The target was a flavoprotein from Treponema sp.

Target sequence: MKAFSAPERKTLKVILTDIENPSLSVSGDYRLYKKGMDVHSCTGCFGCWTKTPGKCLIKDDSARFAEDLGKCTELIIISRCVYGGVSPFVKKMQDRGLPSLLPFFLIRNKEMHHKKRYGNRFTLSALFYGKNITEDEKETAKTLIERNALNYDAISTEVRFFSDEKEIGELSL

Starting binder: QRREYLQEFLESILRYSKFMSRGLKKRYFKALLDALYEENQDDPKFRKKYEKIEKMLNKHDFDINKVAQKIRELIEEYA

Structure prediction before any mutation:
């Protein structure tokens, strides 16, 4: 018998953060999208559905984000907590993920959601940071991430809160 | 193919219409029209039909089914 190694589990982490110079300890293969990259807002044109299915017409540093979502096993969002939401850069990047969806629909949990273009499912982790995140903001953030998970059809969610972005640099991701 | 893809998108909008605002339906209908426009913009007959449908869409209370039927016909003819 030829030497046979067990199939390696293929993992890919996609990290989306509003930190310009993140100091992260990440194991395994990953793709990083960070504040400071050339990222334009989604214009709502739907060209990624009707003209070039699966590919945004805007060619910038976020152009492969939707494709990476279609390959990843984990999506890790690292964001300042802004009134319980993600920061503007993180939101802008999330919007650029539209090509990972199809224009077709299904009902999930009594709500309309777009069908996914890619067959993978990933875990969704959200690491929020900020000095004085209130309990109300934490509840809002957890609800937001639960909604994101439904839209992404994520396997599971994890939401964590940190008072300082330096604490995130101490994690093993 | 492309025609069948656009037809399915249109029919999906209608199938799930009750879950959508009128504004969202308008945006999706416009996306379908725009998909056809680039390849057909030099055809005067197409442009006239396109402009008529776009004018219908701009009405506050546009008729969803009437617009959809016009778009369906346009896809069949030009996609």
């Amino acid at each position: 018998m030829k030497a046979f190694s067990a199939p390696e589990r293929k993992t890919l982490k996609v990290i989306l953060t509003d930190i310009e110079n993140p100091s992260l300890s990440v194991s395994g293969d990953y793709r990083l999208y960070k504040k400071g990259m050339d990222v334009h807002s989604c214009t709502g044109c739907f060209g990624c559905w009707t003209k070039t299915p699966g590919k945004c017409l805007i060619k910038d540093d976020s152009a492969r984000f939707a494709e990476d979502l279609g390959k990843c096993t984990e999506l890790i969002i690292i964001s300042r907590c802004v009134y319980g939401g993600v920061s503007p850069f993180v939101k802008k990047m999330q919007d650029r993920g539209l090509p990972s969806l199809l224009p077709f629909f299904l009902i999930r949990n009594k709500e309309m959601h777009h069908k996914k273009r890619y067959g993978n499912r990933f875990t969704l982790s959200a690491l929020f940071y900020g000095k004085n995140i209130t309990e109300d903001e934490k509840e809002t953030a957890k609800t937001l991430i639960e909604r994101n998970a439904l839209n992404y059809d994520a396997i599971s969610t994890e939401v964590r809160f940190f008072s300082d972005e330096k604490e995130i640099g101490e994690l093993s991701l | 193919q492309r025609r069948e893809y656009l037809q399915e998108f249109l029919e999906s909008i209608l199938r799930y219409s009750k879950f959508m605002s009128r504004g969202l339906k308008k945006r999706y209908f416009k996306a379908l029209l725009d998909a056809l426009y680039e390849e057909n913009q030099d055809d005067p007959k197409f442009r006239k039909k396109y402009e008529k449908i776009e004018k219908m869409l701009n009405k506050h209370d546009f008729d969803i089914n009437k617009v959809a039927q016009k778009i369906r016909e346009l896809i069949e003819e030009y996609a």

All structures and binding effects described here were predicted by computation, and none were measured.

## Mutant 1

Y16R+E38K underperformed the starting design in silico. Y16, on the binder's first helix, had hydrogen-bonded to the backbone of target F105 and lain against F105, L106 and I107. E38, on the second helix, had formed a salt bridge with target K51. The mutant could not be placed reliably, perhaps because arginine suited the hydrophobic patch poorly and lysine faced a like charge. The starting design remained the reference, the best so far.

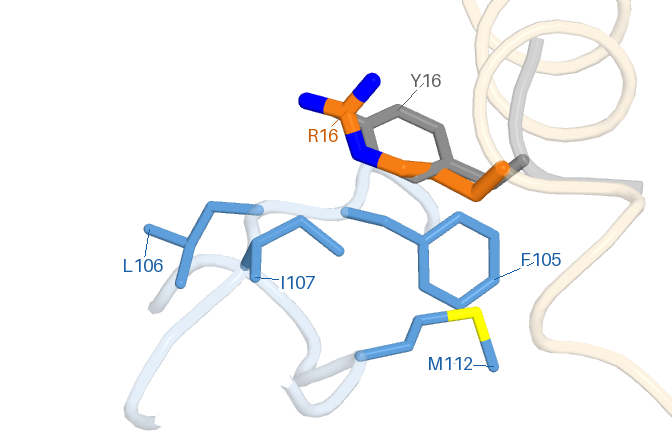
Y16R near target F105, L106, I107 and M112, with the old side chain gray, the new one orange and target residues blue. Only one of the repeated predictions is pictured each time, with dashes for its possible hydrogen bonds; the description keeps to bonds found in a majority of the models.

## Mutant 2

F9I+R27L was strongly favored by the calculation and became the reference. On the first helix, F9 had contacted target W49, T50 and P103, whereas I9 met P103 and F104. On the second, L27 only grazed target F46, which R27 had rested against. A smaller residue at 9 may have let the helix settle better, but the contacts did not explain so large a gain.

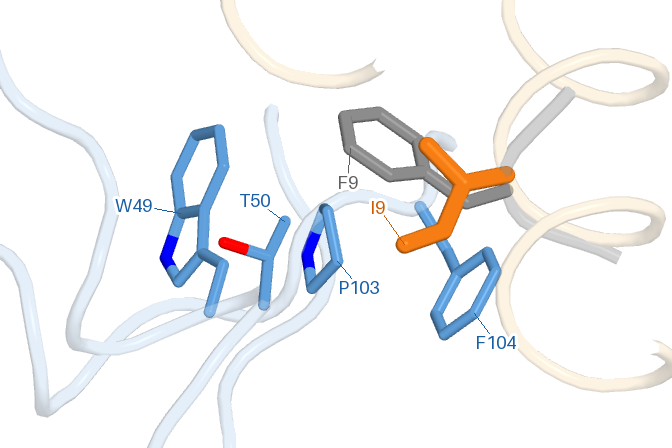
F9I with target W49, T50, P103 and F104.

## Mutant 3

M20I+E38D outperformed the reference in silico, and both edits were kept. I20, in the loop between the helices, retained methionine's contacts with target F105 and M112, and D38 preserved the salt bridge to target K51. Elsewhere, binder L27 settled against target F46 and the backbone of binder A31 hydrogen-bonded to target T50, while some other contacts disappeared. The shorter side chains may have shifted the fit.

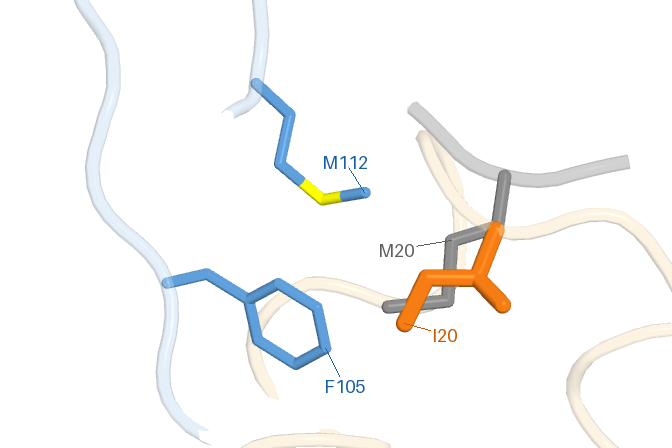
M20I with target F105 and M112.

## Mutant 4

E8K+L27N was computed to be neutral and was not adopted. Binder position 8 still touched target F104 despite the charge reversal, and polar N27 met target F46 as leucine had. Both positions seemed tolerant of different chemistry.

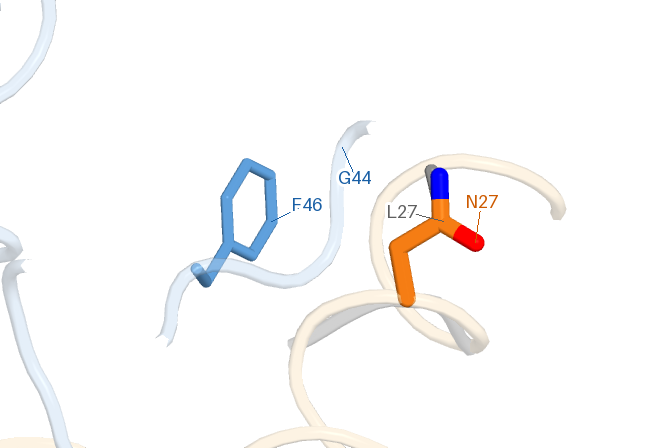
L27N with target G44 and F46.

## Mutant 5

The calculation strongly disfavored Y16S+D38Q, so the reference stood. No dependable binding geometry emerged. Serine was probably too small to replace the binder ring that had covered target F105, I107 and M112, and neutral glutamine could not sustain a salt bridge with target K51.

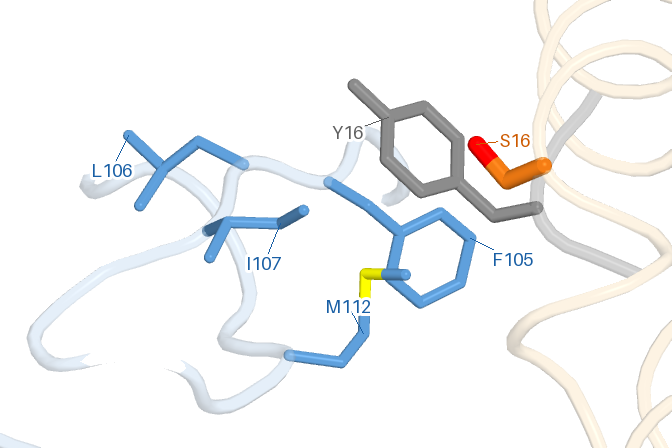
Y16S with target F105, L106, I107 and M112.

## Mutant 6

Y5E+Y16W underperformed by a wide margin in silico and was dropped. On the binder's first helix, Y5 had hydrogen-bonded to the backbone of target W49 and leaned on P53 and F104; E5 merely brushed P53. W16 covered the target's hydrophobic patch but lost the hydrogen bond to F105, and binder F19 lost touch with target I107. Either the missing ring at 5 or the bulkier one at 16 could have been responsible.

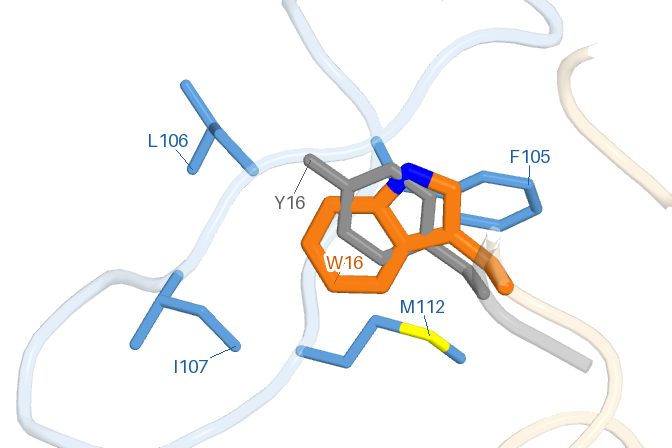
Y16W with target F105, L106, I107 and M112.

## Mutant 7

I20Y+A35M was computed to be highly unfavorable, leaving the reference unchanged. Binder I20 had nestled against target F105 and M112, and A35, on the second helix, against target T50. The mutant had no trustworthy placement, plausibly because one or both larger side chains crowded these sites.

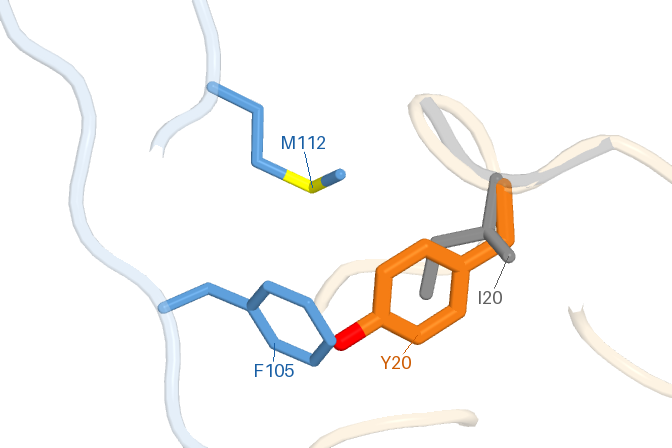
I20Y with target F105 and M112, the mutant laid onto the earlier design's pose.

## Mutant 8

E8I+S12F was heavily disfavored by the calculation and set aside. On the binder's first helix, E8 had touched target F104, and S12 had sat against F105. The modelled complex was too uncertain to read. Since position 8 had already accepted lysine, a bulky ring at 12 was the likelier cause, though it was not tested alone.

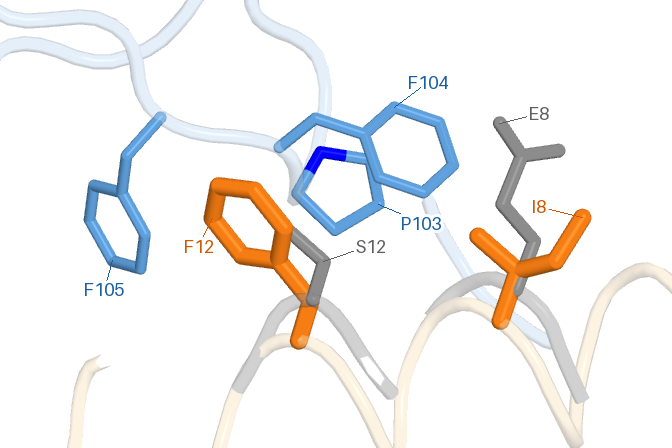
S12F and E8I with target P103, F104 and F105.

## Mutant 9

In silico, D34E+A35L greatly underperformed the reference, which was retained. Binder D34 had only skimmed target K51, while A35 lay against target T50. The mutant found no convincing position on the target. As with methionine earlier, leucine at 35 may have been too large for the space beside T50.

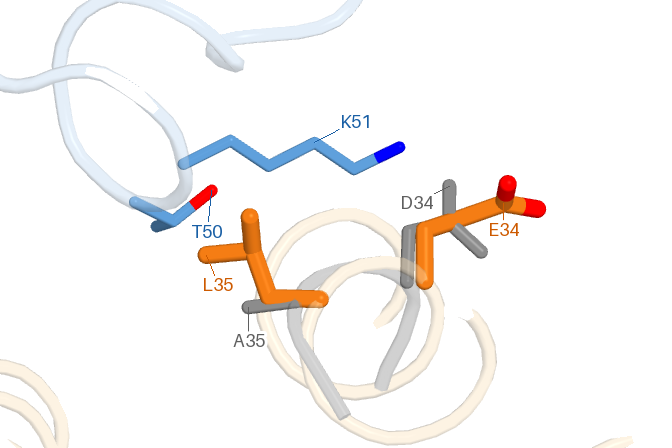
A35L and D34E with target T50 and K51, the mutant laid onto the earlier design's pose.

## Mutant 10

L24Y+Y28M was computed to be favorable and became the reference. On the binder's second helix, L24 had hardly reached target F46, whereas Y24 rested on F46 and H114 and hydrogen-bonded to H114, taking over that bond from Y28. M28 kept the old contacts with target F46, W49 and F105 and added P103. The edits appeared complementary, with tyrosine supplying the polar contact and flexible methionine fitting among the target's rings.

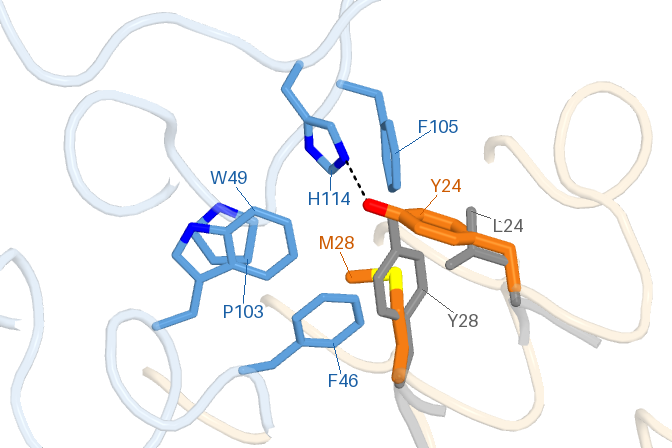
Y28M and L24Y with target F46, W49, P103, F105 and H114.

## Mutant 11

The calculation sharply disfavored S12R+M28Y, and neither edit was kept. Binder S12 had lightly touched target P103, F104 and F105, and M28 had sat among F46, W49, P103 and F105. No reliable complex was predicted. Arginine may have been too big at 12, or tyrosine at 28, acceptable earlier, may have competed for room with the binder's new Y24.

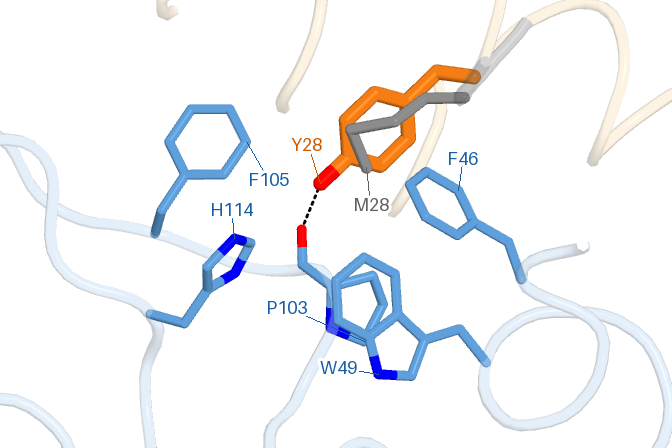
M28Y with target F46, W49, P103, F105 and H114.

## Mutant 12

Y5F+Y16L badly underperformed in silico and was discarded. Binder F5 stayed against target P53 and F104 but lacked the hydroxyl to bond with the W49 backbone. L16 kept only target F105, giving up L106, I107, M112 and the hydrogen bond. Binder S12 gained a bond to the F105 backbone, while A31 lost its bond to target T50. Reduced hydrophobic coverage and the lost bonds could each have mattered.

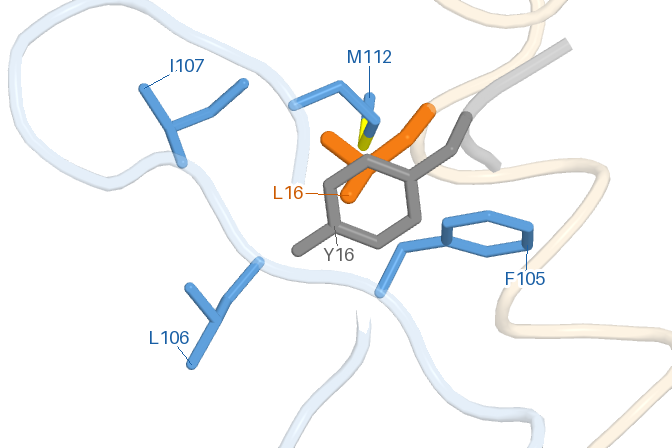
Y16L with target F105, L106, I107 and M112.

## Mutant 13

Y24Q+D34E was computed to be very unfavorable, so the reference held. Binder Q24 made only glancing contact with target F46 and H114 and lost the hydrogen bond to H114. Binder Y16 and F19 also shed contacts. Because E34 remained as peripheral to target K51 as aspartate had been, losing the tyrosine at 24 was the more plausible cause.

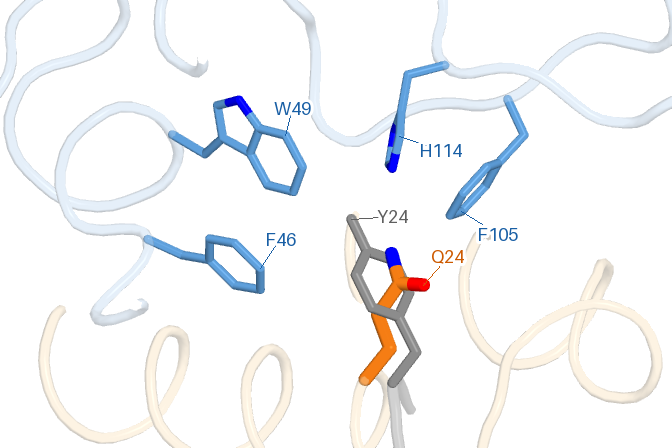
Y24Q with target F46, W49, F105 and H114.

## Mutant 14

I9F+I20F was strongly disfavored by the calculation and went no further. Binder I9 had contacted target P103 and F104, and I20 had met F105 and M112, but the mutant's placement was unreliable. It undid one edit from an earlier large gain and again put a ring at 20. Both sites may have preferred slimmer side chains.

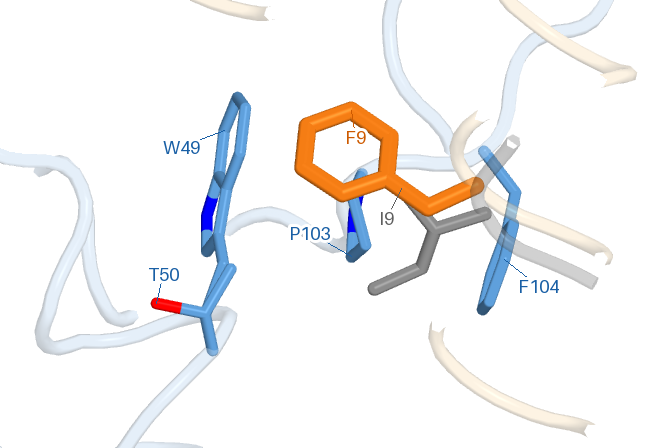
I9F with target W49, T50, P103 and F104.

## Mutant 15

Y16F+I20M performed on a par with the reference in silico and did not replace it. Binder F16 lost the hydrogen bond but still covered target F105, L106, I107 and M112, while M20 kept isoleucine's contacts. This suggested that the ring at 16 mattered more than its hydroxyl, and that either aliphatic residue suited 20.

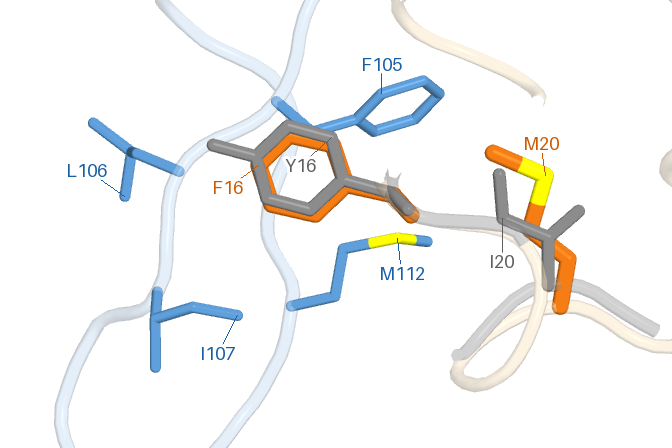
Y16F and I20M with target F105, L106, I107 and M112.

## Mutant 16

The calculation found little difference with I13L+L32A, and the reference stayed. On the binder's first helix, L13 met target F105 more fully than isoleucine had; on the second, position 32 remained marginal to target T50. Binder L6 gained contact with T50, and the hydrogen bond to the F105 backbone passed from binder Y16 to S12. The added contacts brought no clear predicted benefit.

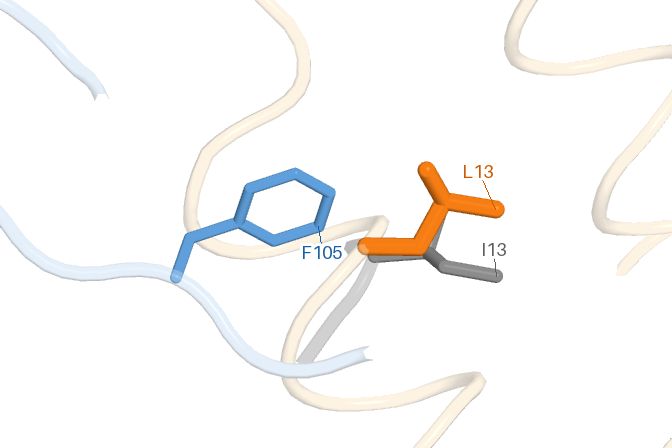
I13L with target F105.

## Mutant 17

I9P+Y24H was computed to be markedly unfavorable and was not carried forward. Binder I9 had lain against target P103 and F104, and Y24 had engaged F46 and H114. No credible binding arrangement emerged. Proline probably disturbed the first helix, and histidine may have been too short to replace tyrosine.

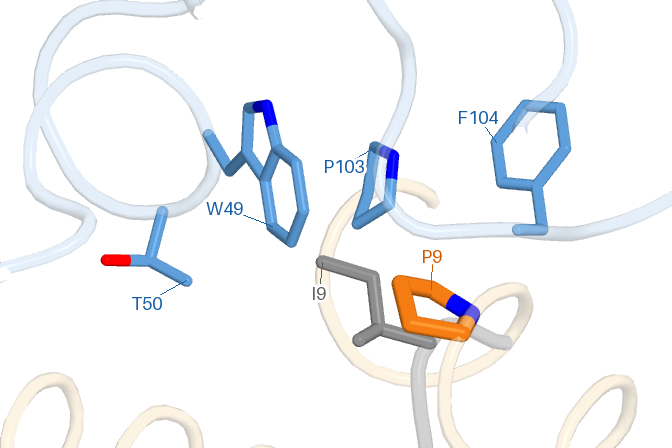
I9P with target W49, T50, P103 and F104.

## The final design

The best design overall was mutant 10, which carried F9I+M20I+L24Y+R27L+Y28M+E38D. It far outperformed the starting design in silico, and its interface was predicted with confidence.

Final binder: QRREYLQEILESILRYSKFISRGYKKLMFKALLDALYDENQDDPKFRKKYEKIEKMLNKHDFDINKVAQKIRELIEEYA

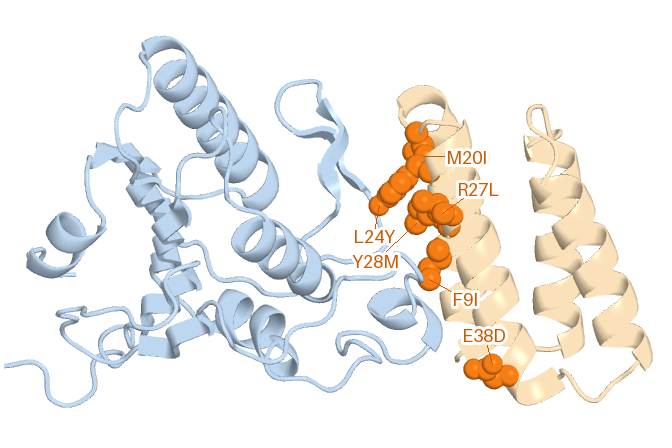
The whole final complex, with the target pale blue, the binder pale orange and side chains that differ from the start as orange spheres.

## What the target wanted

Because edits came in pairs, preferences at single positions remained inferences. The predictions favored covering the target's hydrophobic surface with closely fitting side chains. Around target F105, L106, I107 and M112, that meant tyrosine or phenylalanine at binder position 16, supported by F19 and by isoleucine or methionine at 20. Around target F46, W49 and P103, they favored binder M28 together with Y24, which also hydrogen-bonded to target H114.

The favored designs also had binder I9 beside target P103 and F104, Y5 bonded to the backbone of target W49, small alanines at 31 and 35 near target T50, and an acidic residue at 38 facing target K51. Binder positions 8, 13, 27 and 32 appeared more forgiving.

The predictions argued against large residues at binder positions 12 and 35, rings at 20, phenylalanine or proline at 9, and arginine, serine, leucine or tryptophan at 16. They likewise disfavored mutants that replaced the tyrosines at 5 or 24 or removed the negative charge at 38.